The binder covers a largely hydrophobic helical surface, with a neighboring strand and loops, on a YciI family protein from Actinomycetes. It is an antibody Fv, numbered sequentially along each chain. All structures and binding effects here are predicted by computation, not measured.

Target: MADARTPSLLREDYWLVLSRPLPSTTAADIAALVDEHLAWLLVLESDGKILMSGPFLEGPAVGPGSGITVLRADSAEEASRLASQDPFVVAGLRTFDTYRWQLNEGSIGITVSLGTGTYTWH

Starting design: VH: EVKLVESGGGLVQPGGSLKLSCATSGFPFRLFDLYWVRQNSEKRLEWVAFIYNKDDDTFYADIVKGRFTISRDNAKNTLYLQMSRLKSEDTAMYYCTRTFDLDWLLPDGFAFISDWGQGTLVTVSA VL: DIQMTQTTSSLSASLGDRVTISCRASQDISKYLNWYQQKPDGTVKLLIFYADNLHSGVPSRFSGSGSGTDYSLTISNLEQEDIATYFCQQDVSLPLTFGGGTKLEIL

The two are predicted to dock like this:
């Protein structure tokens, strides 16, 4: 068996959740549930389920509540179950599609200051 | 339920100092930008200071610049306003406010004050 | 600085009336305008954001309109609880500025 440490791309698999608003969804609808939505995201983050998450700010298909959440999940079914608990989805304000997404390239810089317990994103 | 509770107001002589506190609950404090807004005796509302969700980005109204310092403690979910060299025109009800910046949810990128505290009265009088 | 003007400082109306409160900006603010209600006890709440979006929990008898420099808040079917002072506020640039307020009284 070849050395499993042979250099290659990272090949870490995640589940990307692409969220889109319904045509009827308004800014007011989204604003009304922001606090609940953020609480849901922060629970998932603290449980280690989120790699990263954020909205689309510009581009095609940008709308109220649009964006991406990248999940650590064992299956498409688990990813869909987690995503379906989103207060925006429960309220019928947005829908989502899931994709098995492979992280291969990138660089992430973080400086951790041990004495102060702080960090800096690079 | 979002709550913003101001404290630390009171009577102070001109040239004096006060530190206002705003204890918050019911929302993930570290993710939100916050303002101090005051209402003077003529009932006019004036923006005082703004702090991003991080401590290093602050902005001040010209009339308080150099005298007031806005700060936040994300571990305690508390906003502060350190006021020094107080003047009679600083007499006002001081409101702690939470701002929704909806750039991350909405395409047009606008903000508004979503929640106001009950206020704490500062009176600057000889 | 962008100046916000509410020329009517006080307004009296009867229950069930329709009232309109005006707000003018010293320059085009592109609908970056919010409306707040301050009750007599000093409590302040958001009513309308981005000129015409009704905030959650605000009765549908409230509405906002306008563009450019001229904006309005309309209250239809006036109720006793609408006794308050109404402030407009621009959100285009710092310093954030407010109108002088319009105090609504019910006869």
């Amino acid at each position: 068996m070849a050395d499993a440490r042979t250099p290659s791309l990272l090949r870490e698999d995640y589940w990307l959740v692409l969220s889109r608003p319904l045509p009827s969804t308004t800014a007011a609808d989204i604003a009304a549930l922001v606090d609940e939505h953020l609480a849901w995201l922060l629970v998932l983050e603290s449980d280690g389920k989120i790699l990263m998450s954020g909205p689309f700010l510009e581009g095609p298909a940008v709308g109220p509540g649009s964006g991406i959440t990248v999940l650590r999940a064992d299956s498409a079914e688990e990813a869909s179950r987690l995503a379906s608990q989103d207060p925006f989805v429960v309220a019928g304000l947005r829908t989502f599609d899931t994709y098995r997404w492979q992280l291969n390239e990138g660089s992430i810089g973080i400086t951790v200051s041990l004495g102060t317990g702080t960090y800096t994103w690079h | 339920e979002v709550k913003l509770v101001e404290s630390g107001g009171g009577l102070v002589q001109p040239g004096g100092s006060l530190k206002l506190s705003c204890a918050t609950s019911g929302f993930p404090f570290r993710l939100f930008d916050l303002y101090w807004v005051r209402q003077n005796s003529e009932k006019r509302l004036e923006w005082v200071a703004f702090i991003y969700n991080k401590d290093d980005d602050t902005f001040y109204a010209d009339i308080v610049k150099g005298r007031f310092t806005i700060s936040r403690d994300n571990a305690k979910n508390t906003l502060y306003l350190q006021m020094s060299r107080l003047k009679s025109e600083d007499t006002a009800m001081y409101y702690c406010t939470r701002t929704f910046d909806l750039d991350w949810l909405l395409p047009d990128g606008f903000a508004f004050i979503s929640d106001w505290g009950q206020g704490t009265l500062v009176t600057v009088s000889a | 600085d962008i100046q916000m003007t509410q020329t009517t400082s006080s307004l009296s109306a009867s229950l069930g009336d329709r009232v309109t409160i005006s707000c003018r900006a010293s320059q085009d603010i592109s609908k970056y305008l919010n409306w707040y209600q301050q009750k007599p006890d000093g409590t302040v709440k958001l009513l309308i954001f981005y000129a015409d979006n009704l905030h959650s929990g605000v009765p549908s008898r409230f509405s906002g309109s306008g563009s450019g420099t001229d904006y309005s808040l309309t209250i239809s079917n006036l109720e006793q609880e609408d006794i308050a002072t109404y402030f407009c506020q621009q959100d285009v640039s710092l310093p954030l500025t407010f109108g002088g307020g319009t105090k609504l009284e019910i006869l």

Initially, heavy-chain P28, F32, F100 and W104 cover target V34, L38 and L42, while heavy-chain R98 forms a salt bridge with target D35. This design is the first current lead, and each variant is made from and compared with the current lead.

Problem: What follows from heavy-chain L105→V and F110→Y with light-chain F49→I?

Solution: Predicted binding is greatly reduced. Beforehand, heavy-chain L105 rests on target I30, and light-chain F49 covers target A27 and A28. Shorter, β-branched replacements may fit poorly, though the variant cannot be placed reliably.

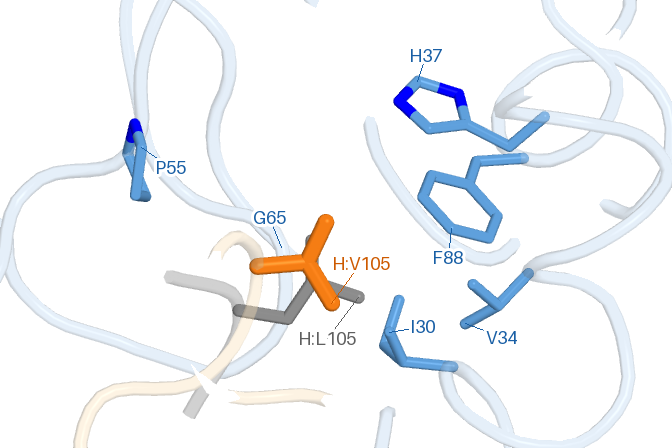
Heavy-chain L105→V, old side chain gray and new orange, with target residues including I30 and F88 in blue. Dashes in these pictures mark polar contacts in a single prediction; some don't hold up in repeat predictions, and the text doesn't count them.

Problem: How do heavy-chain F100→Y and F110→W with light-chain L54→S fare?

Solution: The variant ranks lower. Heavy-chain F100 originally meets target V34, while the other two positions only graze the target. An added hydroxyl may suit that nonpolar contact poorly, but the new geometry is uncertain.

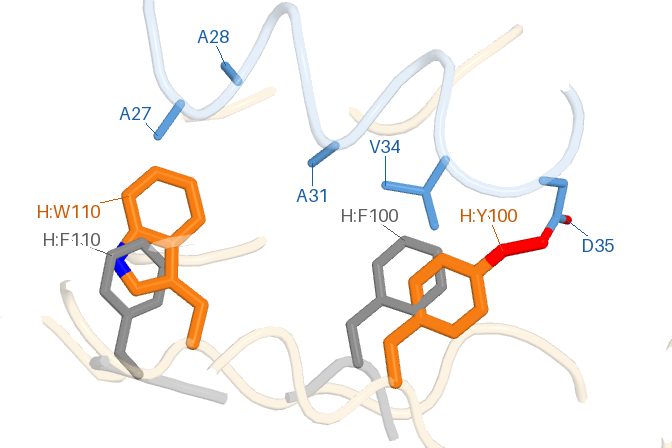
Heavy-chain F100→Y and F110→W near target A27, A31 and V34.

Problem: What about heavy-chain F27→N, R98→S and F100→Y?

Solution: They are predicted to be very damaging. No dependable pose emerges, but serine cannot reproduce the salt bridge from heavy-chain R98 to target D35, a plausible cost.

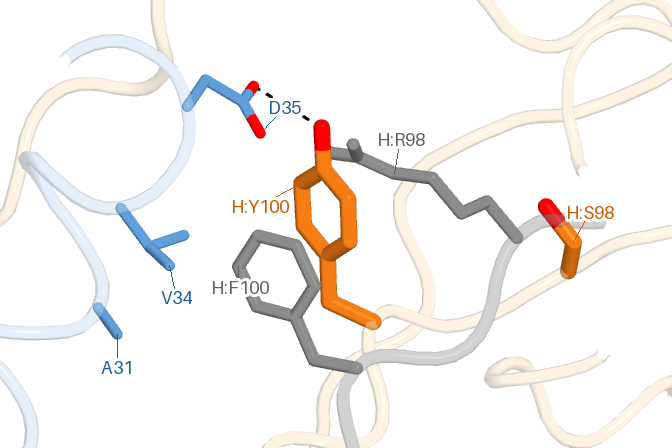
Heavy-chain F100→Y and R98→S beside target A31, V34 and D35.

Problem: What do heavy-chain R30→L and D103→I do?

Solution: The pair is computed to be highly unfavorable. Heavy-chain R30 has no stable contact and D103 only brushes target L57. With the new arrangement unresolved, contacts do not explain the loss.

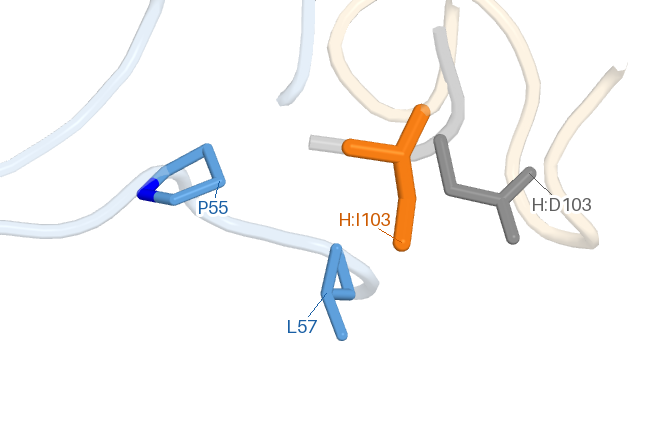
Heavy-chain D103→I near target P55 and L57.

Problem: How does heavy-chain F27→Y with light-chain N53→F compare?

Solution: It is predicted to weaken binding. Heavy-chain F27 skims target D35, and light-chain N53 skims target A27 and A28. Larger residues might crowd these margins, though no trustworthy structure shows it.

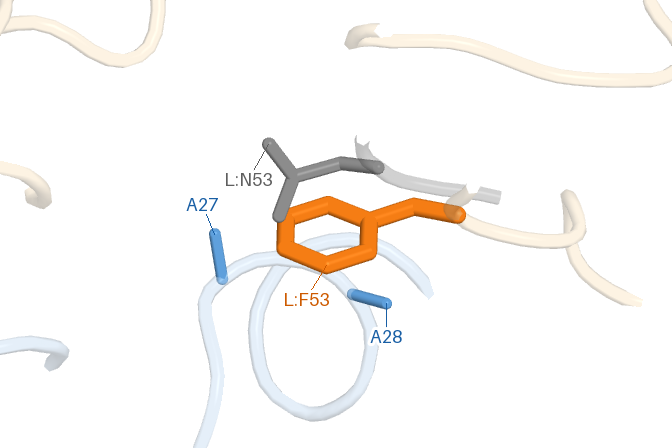
Light-chain N53→F beside target A27 and A28.

Problem: What is the effect of heavy-chain P107→L and F112→Y?

Solution: Predicted binding is essentially unchanged, and neither mutation is kept. Heavy-chain position 107 loses its faint touch on target L57 and V62, which heavy-chain L106 now engages, perhaps compensating. Either ring at heavy-chain 112 merely grazes target A31.

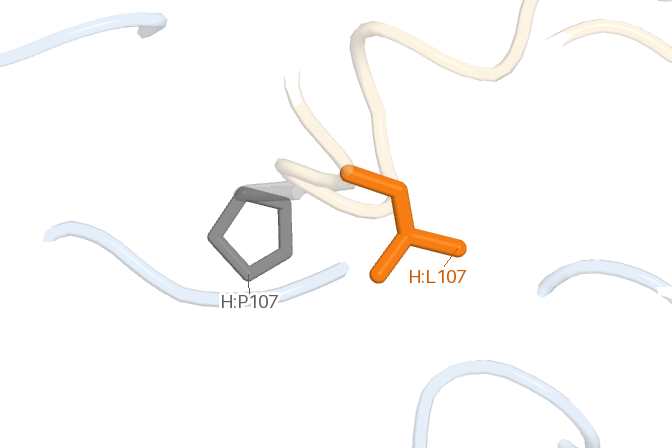
Heavy-chain P107→L in close-up.

Problem: Where do heavy-chain P28→F, L106→M and F110→I leave the design?

Solution: It ranks higher and becomes the current lead. Heavy-chain F28 keeps proline's contacts with target L38 and L42 and adds A39. Heavy-chain M106 retains target A27 and P64, while heavy-chain I110 makes no lasting contact. The broader ring plausibly helps, though its effect is not isolated.

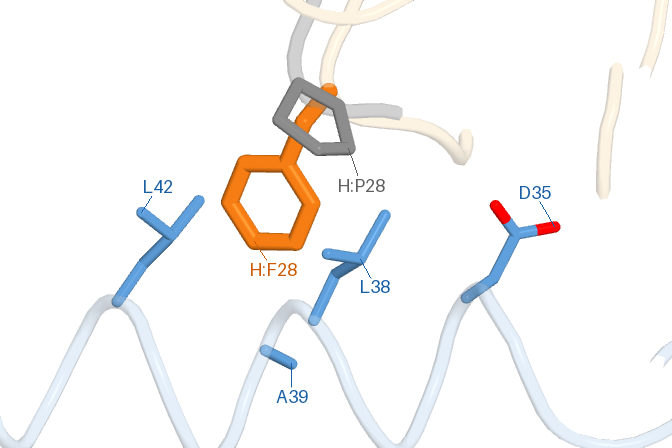
Heavy-chain P28→F with target D35, L38, A39 and L42.

Problem: What happens with heavy-chain R98→Y and W104→L?

Solution: Predicted binding is sharply reduced. Tyrosine lacks the charge that pairs with target D35, and leucine offers less surface than the tryptophan lying on target V34 and L38. Either could matter, and the variant has no reliable placement.

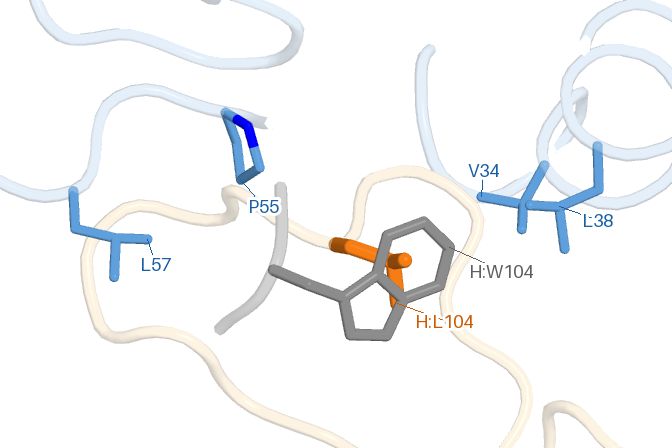
Heavy-chain W104→L, overlaid on the earlier pose, with target V34, L38, P55 and L57.

Problem: How do heavy-chain F32→A and light-chain F49→V and S56→W rank?

Solution: They rank far lower. The original residues contact target L38, A27 with A28, and A32, respectively. Removing two rings may leave gaps, and tryptophan may crowd serine's site, but the new contacts are unknown.

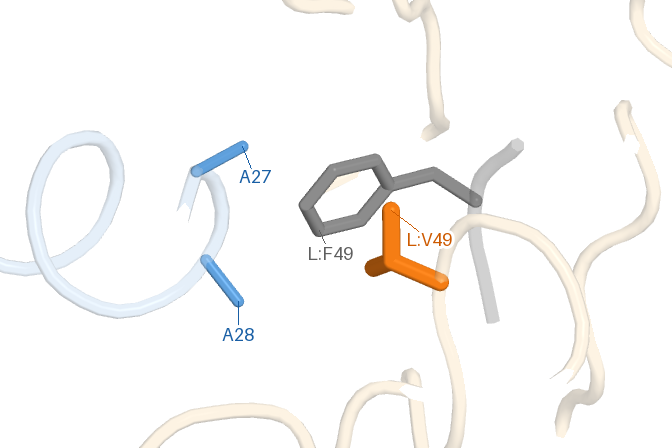
Light-chain F49→V near target A27 and A28.

Problem: What comes of heavy-chain L34→M and D103→G?

Solution: They are predicted to be tolerated, without clear gain, and are not retained. Heavy-chain position 34 still lacks consistent contact, and G103 brushes target L57 as aspartate does. That carboxylate therefore seems dispensable.

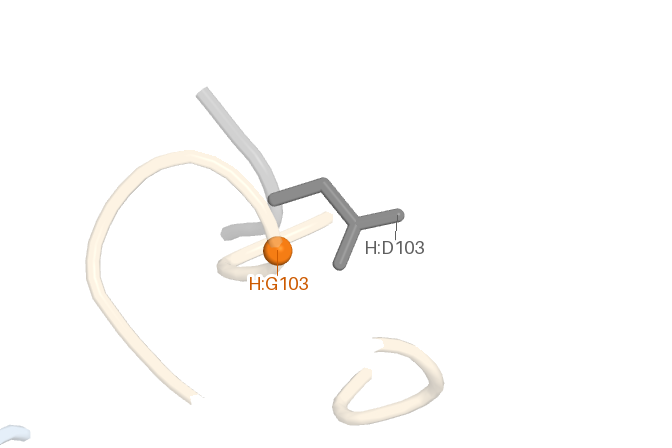
Heavy-chain D103→G in close-up.

Problem: How do heavy-chain F32→Y and W104→V perform?

Solution: The combination is computed to be unfavorable. Heavy-chain Y32 trades packing on target L38 for a hydrogen bond to target D35. Heavy-chain V104 loses target V34 and L38 and scarcely reaches P55, while heavy-chain L31 also loses target L38. The hydrogen bond apparently cannot repay the lost hydrophobic burial.

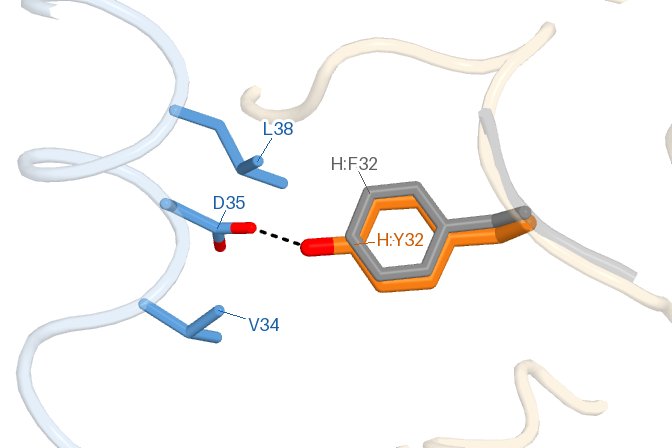
Heavy-chain F32→Y beside target V34, D35 and L38.

Problem: What results from heavy-chain D103→L with light-chain F49→N?

Solution: They are predicted to weaken binding greatly. Heavy-chain D103 hardly meets target L57, whereas light-chain F49 covers target A27 and A28. Polar asparagine probably suits those methyl groups poorly, although the resulting pose is doubtful.

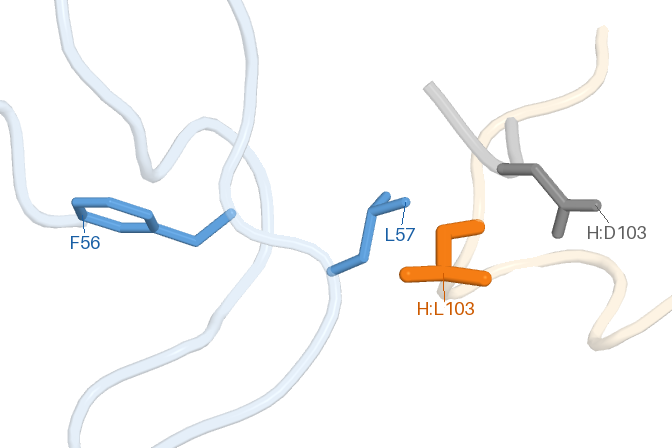
Heavy-chain D103→L near target F56 and L57.

Problem: And heavy-chain F32→K with M106→W?

Solution: This variant ranks much lower. Lysine brings charge where phenylalanine meets target L38, and rigid tryptophan replaces flexible methionine against target A27 and P64. Both are plausible mismatches, with no credible pose to separate them.

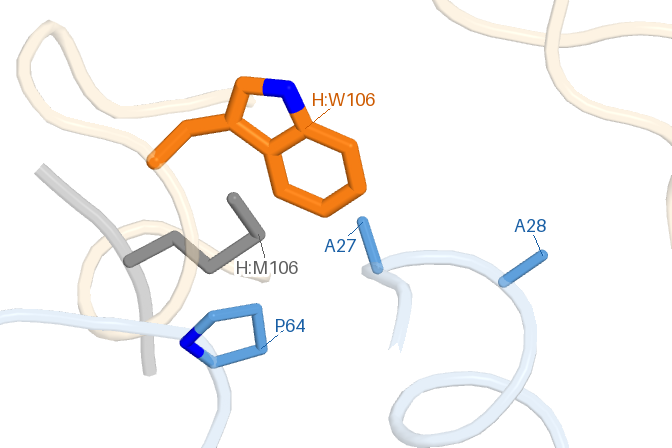
Heavy-chain M106→W, overlaid on the earlier pose, with target A27, A28 and P64.

Problem: How does the design respond to heavy-chain F100→D, L102→A and L105→N?

Solution: The mutations are predicted to be severely damaging. In the current lead, heavy-chain F100 lies on target A31 and V34, while heavy-chain L105 meets target I30 and shares a backbone hydrogen bond with target G65. Polar replacements likely resist burial here, though their placement is unclear.

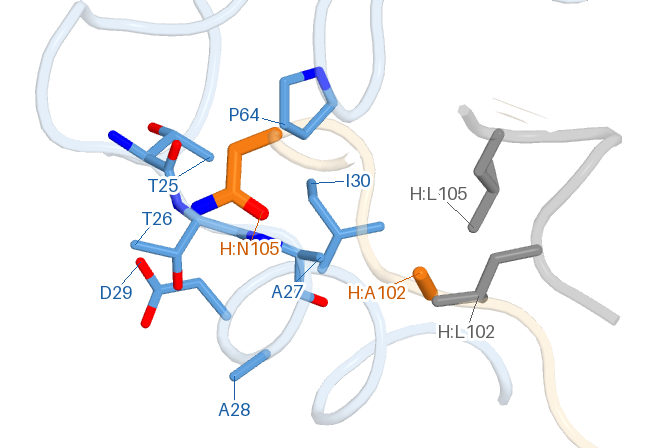
Heavy-chain L105→N and L102→A, overlaid on the earlier pose, near target A27, I30 and P64.

Problem: What do heavy-chain L31→F and light-chain N53→D yield?

Solution: Predicted binding is about the same, so the current lead stays. Heavy-chain F31 reaches target L42 as well as L38, and heavy-chain W104 gains target P55 and F88. Possibly offsetting this, light-chain D53 loses a slight touch on target A27 and A28, heavy-chain M106 leaves target P64, and the bond to target G65 disappears.

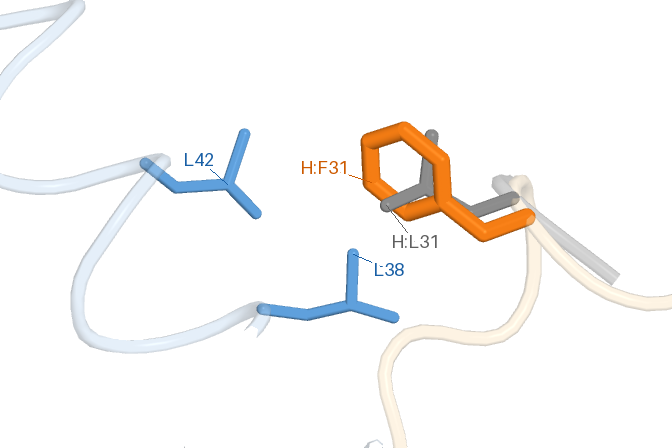
Heavy-chain L31→F beside target L38 and L42.

Problem: What follows from heavy-chain F100→I and D108→G?

Solution: Predicted binding is improved, and both are carried forward. Heavy-chain I100 gives up target A31 and only grazes V34, while heavy-chain position 108 remains without steady contact. However, heavy-chain F32, L102 and W104 gain target V34, A31 and H37, respectively. A smaller side chain or more flexible loop may let these neighbors settle closer.

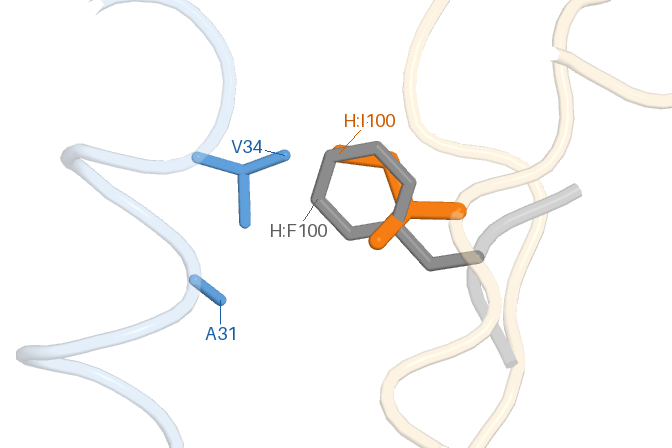
Heavy-chain F100→I near target A31 and V34.

Problem: How do light-chain N53→Q and L94→E fare?

Solution: They are predicted to be advantageous and join the current lead. Where asparagine only skims target A27 and A28, the longer glutamine packs against both and hydrogen-bonds to the A28 backbone. Light-chain position 94 has no stable contact either way, making Q53 the likelier, though unproven, contributor.

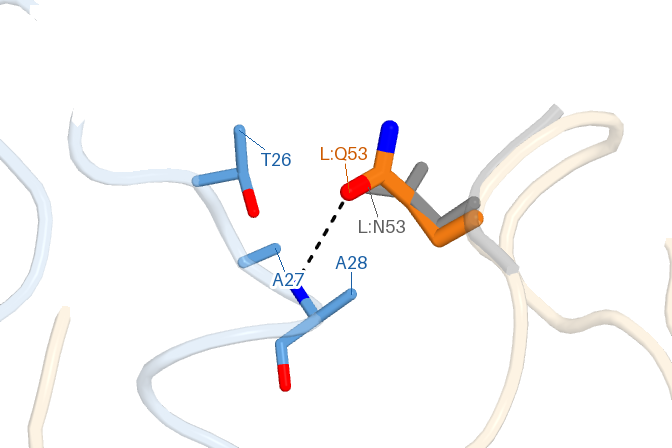
Light-chain N53→Q with target T26, A27 and A28.

This last variant is the overall best, ranking far above the start with a moderately confident predicted interface. It carries heavy-chain P28→F, F100→I, L106→M, D108→G and F110→I, plus light-chain N53→Q and L94→E.

Final design: VH: EVKLVESGGGLVQPGGSLKLSCATSGFFFRLFDLYWVRQNSEKRLEWVAFIYNKDDDTFYADIVKGRFTISRDNAKNTLYLQMSRLKSEDTAMYYCTRTIDLDWLMPGGIAFISDWGQGTLVTVSA VL: DIQMTQTTSSLSASLGDRVTISCRASQDISKYLNWYQQKPDGTVKLLIFYADQLHSGVPSRFSGSGSGTDYSLTISNLEQEDIATYFCQQDVSEPLTFGGGTKLEIL

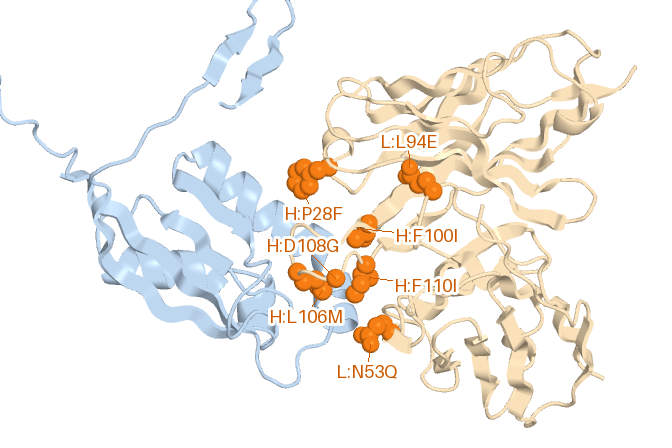
The final complex, target pale blue and binder pale orange, with mutated side chains as orange spheres.

The predictions favor broad hydrophobic coverage with a few well-placed polar contacts, although grouped mutations leave individual preferences tentative. Target V34, H37, L38, A39 and L42 suit aromatic residues at heavy-chain 28, 32 and 104, supported by nonpolar residues at 31 and 100. Aliphatic heavy-chain L102, L105 and M106 cover target A27, I30, A31, P64 and F88. Target D35 favors arginine at heavy-chain 98, while target A27 and A28 suit phenylalanine at light-chain 49 and glutamine at light-chain 53.

The predictions argue against removing the salt bridge, shrinking the rings at heavy-chain 32 and 104 or light-chain 49, and placing charged or polar side chains on the hydrophobic patches.